A nanobody against an Imm74 family immunity protein

This site on an Imm74 family immunity protein from Gammaproteobacteria poses a mixed chemical problem. A binder has to satisfy the backbone hydrogen-bonding groups of an exposed strand, accommodate the charged lysines nearby, and cover loops bearing tyrosine, methionine and isoleucine. The binder here is a 118-residue nanobody. All structures are predicted, and every binding outcome is computed from them rather than measured.

Target sequence: MKITGTNSYIILDDDGRKIKVEGEMVIGGFIADIKSIKNFEPPYKKEELTEETKREYIDKTIKKTVGTYMEIKFE

Starting nanobody: QVQLVESGGGLVQPGGSLRLSCAASGFELTRMWGNWYRQVPGQGLEWVTSIMGVPDFLYADSVKGRFTVSRDNPKSTVSLQMNSLKPEDTGVYYCMAGGRHANTSPHWGQGTQVTVSS

Here is the predicted structure of the unmutated complex.
């Protein structure tokens, strides 16, 4: 899982399949909005983003960032 | 004992460049996010950028494309290359690091002043 982004969104990249998650940067972390997760980013925009896959991306992101001063939380 | 020391600030003209460094001692940066914040005159503390590893980095919208964060794990340093500087980038730049599970408080440097003025 690779994580990039800005103060208003993050990009979660798992083997080149990316999702954009909107949110808010706070001191020591990022508050990600689950409702903002819609589709894979191009070129995989037509690939179905299932609820199971969304949970996998969320879990990998939490595991990578928990206990750091850039904790990513999903609400 | 954890310490963070920022360096590389200064006075520069608009359009200029500066390279900030944050030297860490007493802990391993390889397991933590390296963070840069800035205190802009008349505003609160603003997040600038974060890096944990080469593929993992985030930038504030206001600095994306102009600033590049990097990490040198053998030297325990996080660096911030600032290009195309604007007067709005003026402020005191702080690095911050540490793990919430291992420590209850973040580790901050003392800050380095960046002034962009013609």
């Amino acid at each position: 899982m690779k994580i990039t982004g800005t103060n208003s969104y993050i990009i979660l990249d798992d083997d080149g399949r990316k999702i954009k998650v909107e949110g808010e940067m706070v001191i020591g972390g990022f508050i990600a909005d689950i409702k903002s997760i819609k589709n894979f980013e191009p070129p995989y925009k037509k690939e179905e983003l299932t609820e199971e896959t969304k949970r996998e991306y969320i879990d990998k992101t939490i595991k990578k960032t928990v206990g750091t001063y850039m904790e990513i939380k999903f609400e | 004992q954890v310490q963070l020391v920022e360096s590389g600030g200064g006075l520069v003209q608009p359009g200029g460049s500066l390279r900030l460094s944050c030297a860490a001692s007493g802990f391993e940066l390889t397991r933590m996010w390296g963070n840069w914040y800035r205190q802009v005159p008349g505003q609160g503390l603003e997040w600038v950028t974060s890096i944990m590893g080469v593929p993992d980095f985030l930038y504030a919208d206001s600095v994306k494309g102009r600033f590049t964060v990097s990490r040198d794990n053998p030297k325990s340093t996080v660096s911030l290359q600032m290009n195309s500087l604007k007067p709005e980038d003026t402020g005191v730049y702080y690095c911050m690091a540490g793990g919430r599970h291992a420590n209850t408080s973040p580790h901050w440097g003392q800050g380095t002043q960046v002034t962009v003025s013609s």

Numbering is sequential along each chain and follows no antibody scheme. In the starting model, CDR2 runs along target residues Lys2 to Gly5, while the binder's Trp33 in CDR1 lies against target Thr65, Thr68 and Met70. CDR3 meets target Tyr69, and framework residues Tyr37 and Trp47 cover target Ile27 and Met25, respectively. Each variant is made from the best design so far, called the parent.

1. The first variant pairs D56E with F57Y in CDR2, and is predicted to bind about as strongly as the parent. The binder's Asp56 forms a hydrogen bond to the backbone of target Ile3 and a salt bridge with target Lys64. The longer glutamate keeps the salt bridge but exchanges the hydrogen bond for contact with target Lys2. At position 57, tyrosine gives up packing against target Thr4, and the main-chain hydrogen bond moves from target Ile3 to Gly5. These trades may roughly cancel, and the parent stays.

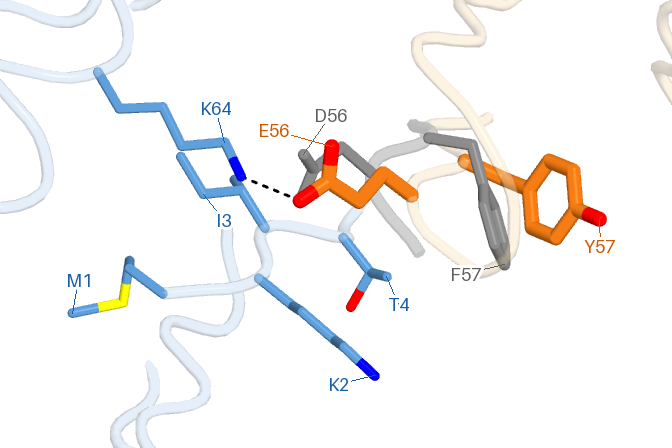
D56E and F57Y near target Lys2, Ile3, Thr4 and Lys64, with old side chains in gray, new ones in orange and target residues in blue. Dashes in these pictures mark polar contacts in a single prediction; the description keeps to bonds found in a majority of the models.

2. G99I with S105W, both in CDR3, is predicted to be unfavorable for binding. In the parent, Gly99 only grazes target Gly67 to Tyr69, and the backbone of Ser105 hydrogen-bonds to that tyrosine. The variant cannot be placed reliably on the target, so crowding by the larger side chains is only a guess. Neither mutation is kept.

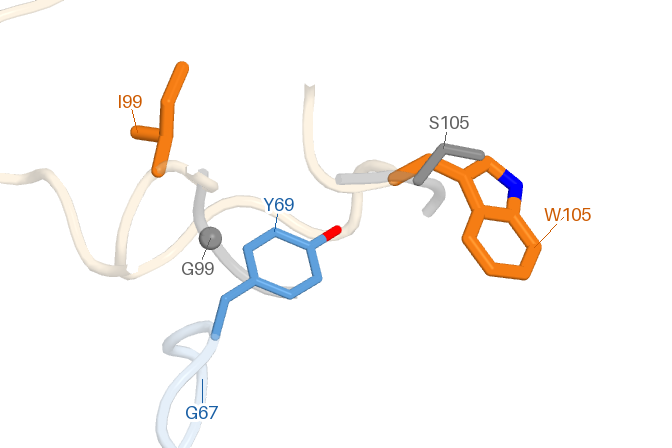
G99I and S105W laid onto the parent's pose, beside target Gly67 and Tyr69.

3. F57I makes predicted binding stronger. The binder's Phe57 pairs its backbone with target Ile3 and rests against target Thr4, whereas isoleucine only brushes target Ile3, Thr4 and Gly5. The contacts do not explain the gain, though a β-branched residue may favor an extended backbone alongside the target strand. This variant becomes the parent.

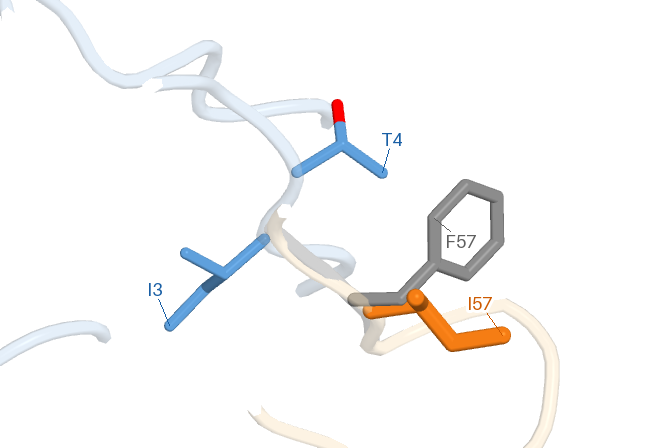
F57I beside target Ile3 and Thr4.

4. The model suggests that D56F with L58F leaves affinity far lower than before. The first mutation removes the carboxylate that engages target Ile3 and Lys64, and the second puts a ring where leucine fits against target Thr4 and Gly5. No dependable pose emerges, and this variant alone cannot separate the two effects. The parent is retained.

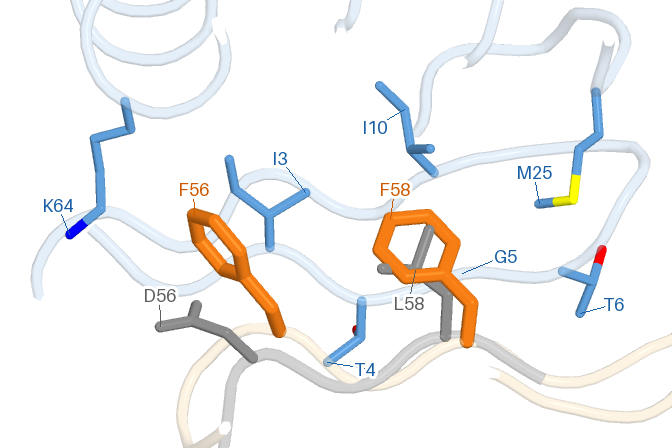
D56F and L58F with target Ile3 to Thr6, Ile10, Met25 and Lys64.

5. The variant with L58F alone is expected to bind far less tightly than the parent. The binder's Leu58 lies over target Thr4 and Gly5, where glycine's lack of a side chain allows a close approach. A broad, rigid ring may not fit there, although the variant's placement is too uncertain to show this. The mutation is dropped.

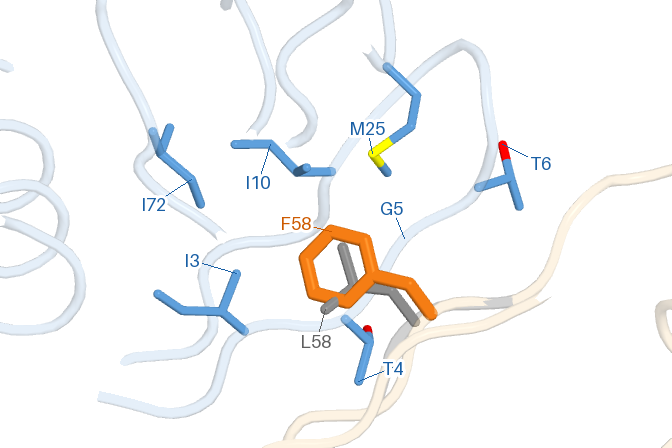
L58F among target Thr4, Gly5, Ile10, Met25 and Ile72.

6. Assessed on its own, D56F also gives much weaker predicted binding than the parent. A phenyl side chain can make neither the hydrogen bond to target Ile3 nor the salt bridge with target Lys64. With no trustworthy pose, the likely explanation is lost polar bonding, added bulk or both. Either half of variant 4 is thus enough for a large loss, and the parent stands.

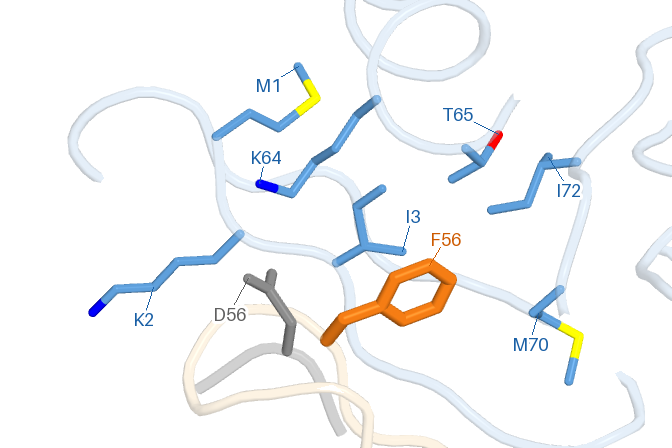
D56F near target Ile3, Lys64, Thr65 and Met70.

7. L58I with Y59F is computed to be highly unfavorable for binding. In the parent, Leu58 covers target Thr4 and Gly5, and Tyr59 pairs its backbone with that glycine. The mutations only move a branch point and remove a hydroxyl, yet the model no longer settles on a pose. A strict shape requirement at position 58 would agree with variant 5, but Y59F may contribute too. Both are discarded.

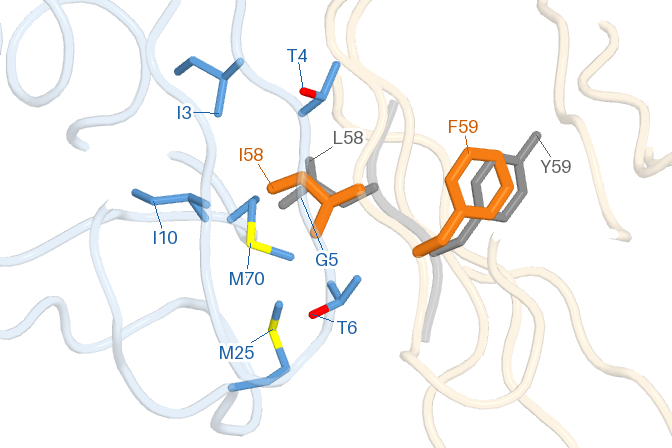
L58I and Y59F with target Ile3 to Thr6, Met25 and Met70.

8. D56N makes predicted binding little different. Asparagine keeps the hydrogen bond to the backbone of target Ile3 and loses the salt bridge with target Lys64, while the binder's Trp33 gains contact with target Thr65. This suggests that charge at position 56 is dispensable if a similar shape and the hydrogen bond remain. The parent keeps its aspartate.

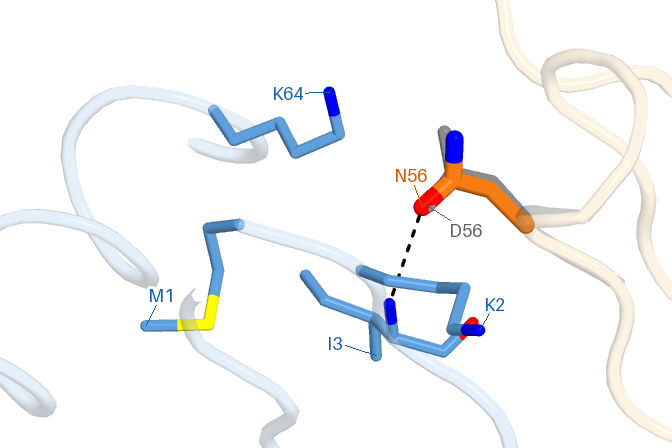
D56N beside target Met1, Lys2, Ile3 and Lys64.

9. Combining D56F with R100G leaves modelled affinity far below the parent's. The binder's Arg100, in CDR3, only skims target Lys63, Lys64, Gly67 and Thr68, while its Asp56 bonds to target Ile3 and Lys64. The variant has no reliable pose. Since D56F alone is already very costly, little can be learned about R100G, and neither is carried forward.

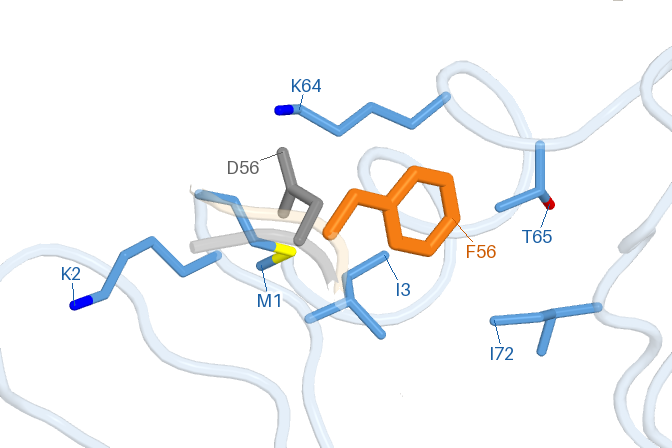
D56F with target Lys2, Ile3, Lys64, Thr65 and Ile72.

10. The variant carrying P55D and T104I is predicted to bind more tightly than the parent. In CDR2, Asp55 lies against target Lys2 as proline did, and a negative charge may suit that neighbor, though no salt bridge appears. In CDR3, Thr104 makes a backbone hydrogen bond to target Tyr69, which Ile104 scarcely reaches. The contacts offer no clear cause, and neither mutation can be credited alone. Both enter the parent.

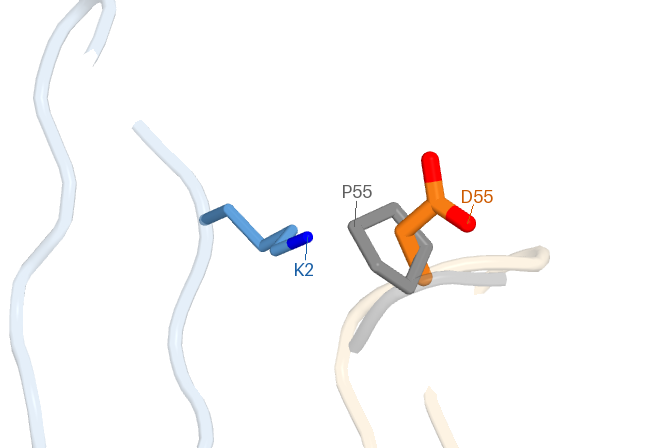
P55D beside target Lys2.

11. With A97W and P106Y in CDR3, the nanobody is computed to bind far less strongly than the parent. The binder's Pro106 sits against target Tyr69, with Ala97 at the fringe of that contact. Two large aromatics could crowd the tyrosine, and losing proline could loosen the loop, but the variant's pose is too uncertain to tell. The parent is unchanged.

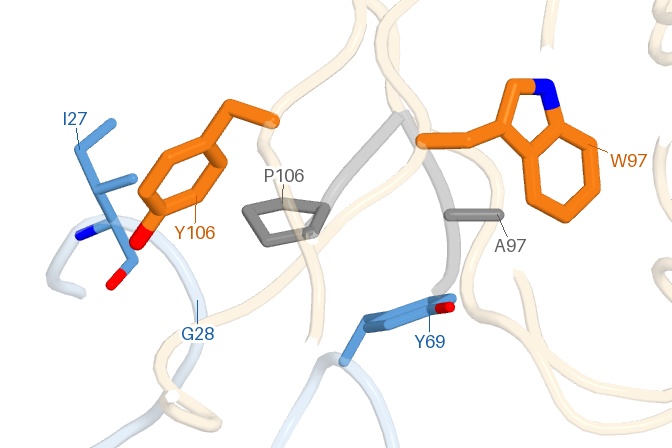
A97W and P106Y near target Ile27, Gly28 and Tyr69.

12. M96V, at the base of CDR3, is predicted to be favorable for binding. Valine keeps methionine's contact with target Tyr69. The binder's Asn35 and Tyr37 now also close against that ring, and its Leu45 meets target Ile27. The shorter side chain seems to let the neighboring surface seat more snugly. The mutation is carried forward.

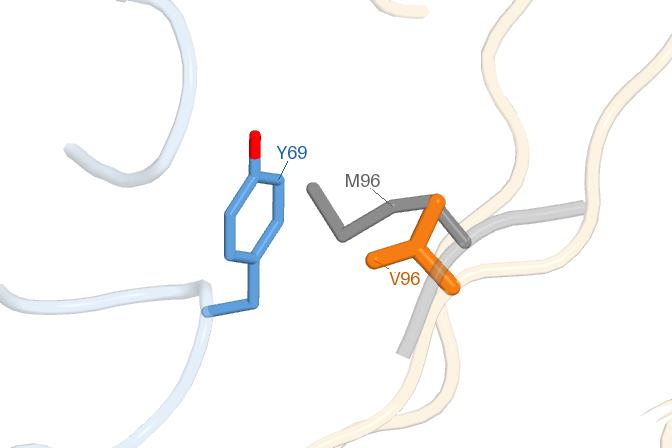
M96V beside target Tyr69.

13. M52Q and H101K together make modelled binding stronger. In CDR2, Gln52 stays as marginal to target Lys64 as methionine was. In CDR3, His101 hardly reaches target Gly67, whereas Lys101 pairs backbones with it and lies against both it and target Thr68. The binder's Gly98 gains a main-chain hydrogen bond with target Tyr69, and its Arg100 a salt bridge with target Glu71. In exchange, binder Asn35, Trp47 and Asp56 lose packing against target Tyr69, Met70 and Lys2, respectively. A better-seated CDR3 plausibly outweighs those losses, though neither mutation is tested alone. This variant becomes the parent.

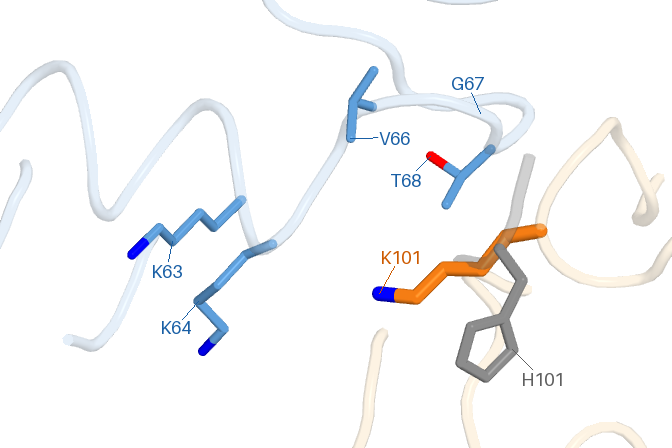
H101K with target Lys63, Lys64, Val66, Gly67 and Thr68.

14. The model suggests that D56Y with G98N leaves affinity much lower than before. The binder's Tyr56 exchanges aspartate's polar bonds for packing against target Ile3, Thr65, Met70 and Ile72 and a hydrogen bond to the Met70 backbone. Its Asn98 touches target Tyr69 but lacks glycine's main-chain bond. The pose shifts: binder Asp55 takes up bonds to target Ile3 and Lys64, Trp33 leaves target Thr65 and Thr68 for Tyr69, and binder Tyr37 loses target Ile27. The new contacts apparently cannot repay the displaced ones, and both mutations are dropped.

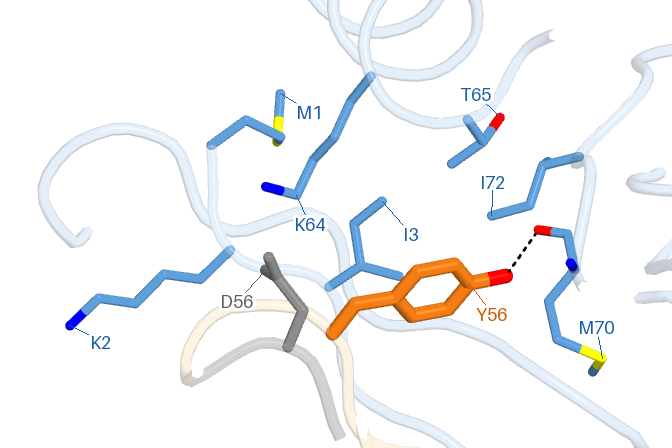
D56Y among target Ile3, Lys64, Thr65, Met70 and Ile72.

15. The N35M variant, altered in CDR1, is expected to bind far less tightly than the parent. The binder's Asn35 makes only glancing contact with target Tyr69 and Met70. Methionine presses against that tyrosine, and binder Leu58 gains contact with target Met70. However, the binder's Tyr37 loses both its hydrogen bond to the target Gly28 backbone and its packing against target Tyr69, while its Leu45 leaves target Ile27. The longer side chain may act as a wedge, undoing packing gained with M96V. The parent keeps Asn35.

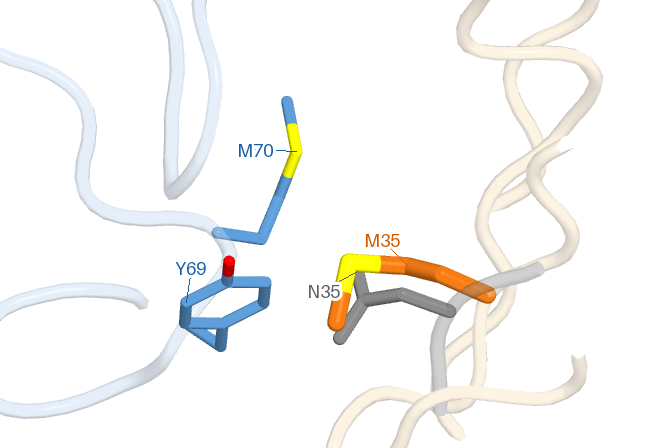
N35M beside target Tyr69 and Met70.

16. The variant with D56T and Y59D is predicted to bind far less strongly than the parent. The binder's Thr56 keeps the hydrogen bond to target Ile3 and lies against target Ile3 and Lys64, without the salt bridge. Its Asp59 retains the backbone bonds to target Gly5 and Thr6. Elsewhere, binder Gln52 gains a hydrogen bond to target Lys64, and binder Lys101 loses its packing against target Thr68. These modest changes do not explain so large a drop, especially as D56N tolerates losing the salt bridge. Branching at 56, or a charge replacing the ring at 59, could be responsible. Neither is kept.

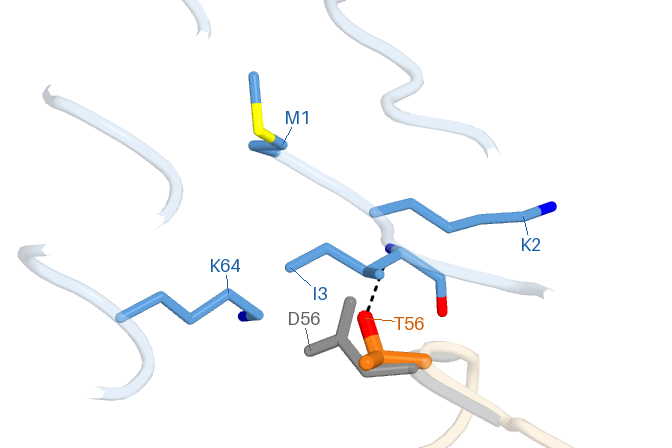
D56T beside target Met1, Lys2, Ile3 and Lys64.

The best design overall is variant 13, which carries M52Q, P55D, F57I, M96V, H101K and T104I. Its interface is modelled with confidence, and it is predicted to bind far more strongly than the starting nanobody.

Final sequence: QVQLVESGGGLVQPGGSLRLSCAASGFELTRMWGNWYRQVPGQGLEWVTSIQGVDDILYADSVKGRFTVSRDNPKSTVSLQMNSLKPEDTGVYYCVAGGRKANISPHWGQGTQVTVSS

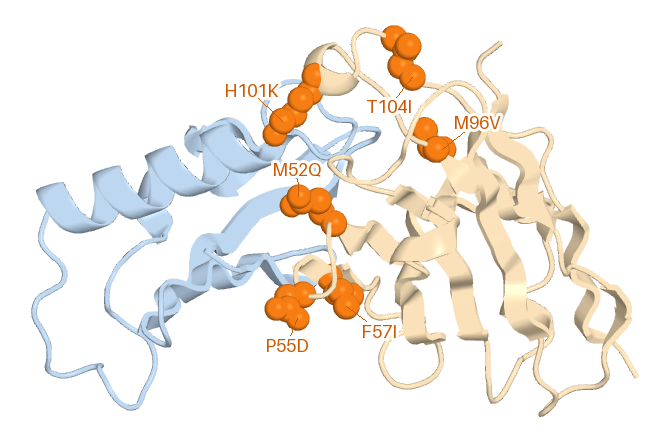
The whole final complex, with the target in pale blue, the binder in pale orange and side chains that differ from the start as orange spheres.

The predictions favor a binder that pairs its CDR2 backbone with target Ile3 and Gly5, through positions 57 and 59. Isoleucine is preferred to phenylalanine at 57, and leucine to phenylalanine at 58. Position 56, facing target Ile3 and Lys64, suits a modestly sized polar side chain such as aspartate or asparagine, and every variant with an aromatic there fares much worse. Tyrosine is the safer choice at 59, although it is never replaced alone.

Around target Tyr69, the predictions favor compact binder residues, Val96 and Asn35, over methionine, apparently leaving room for Tyr37 and Leu45 to settle against target Ile27. They also favor a CDR3 that bonds its backbone to target Gly67 and Tyr69 through Gly98, Arg100 and Lys101, with the arginine reaching target Glu71. The binder's Trp33, Trp47 and Pro106 supply further nonpolar packing. The main thing to avoid is added bulk at positions 35, 56 and 58, and probably in CDR3 beside target Tyr69, even where it offers new contacts.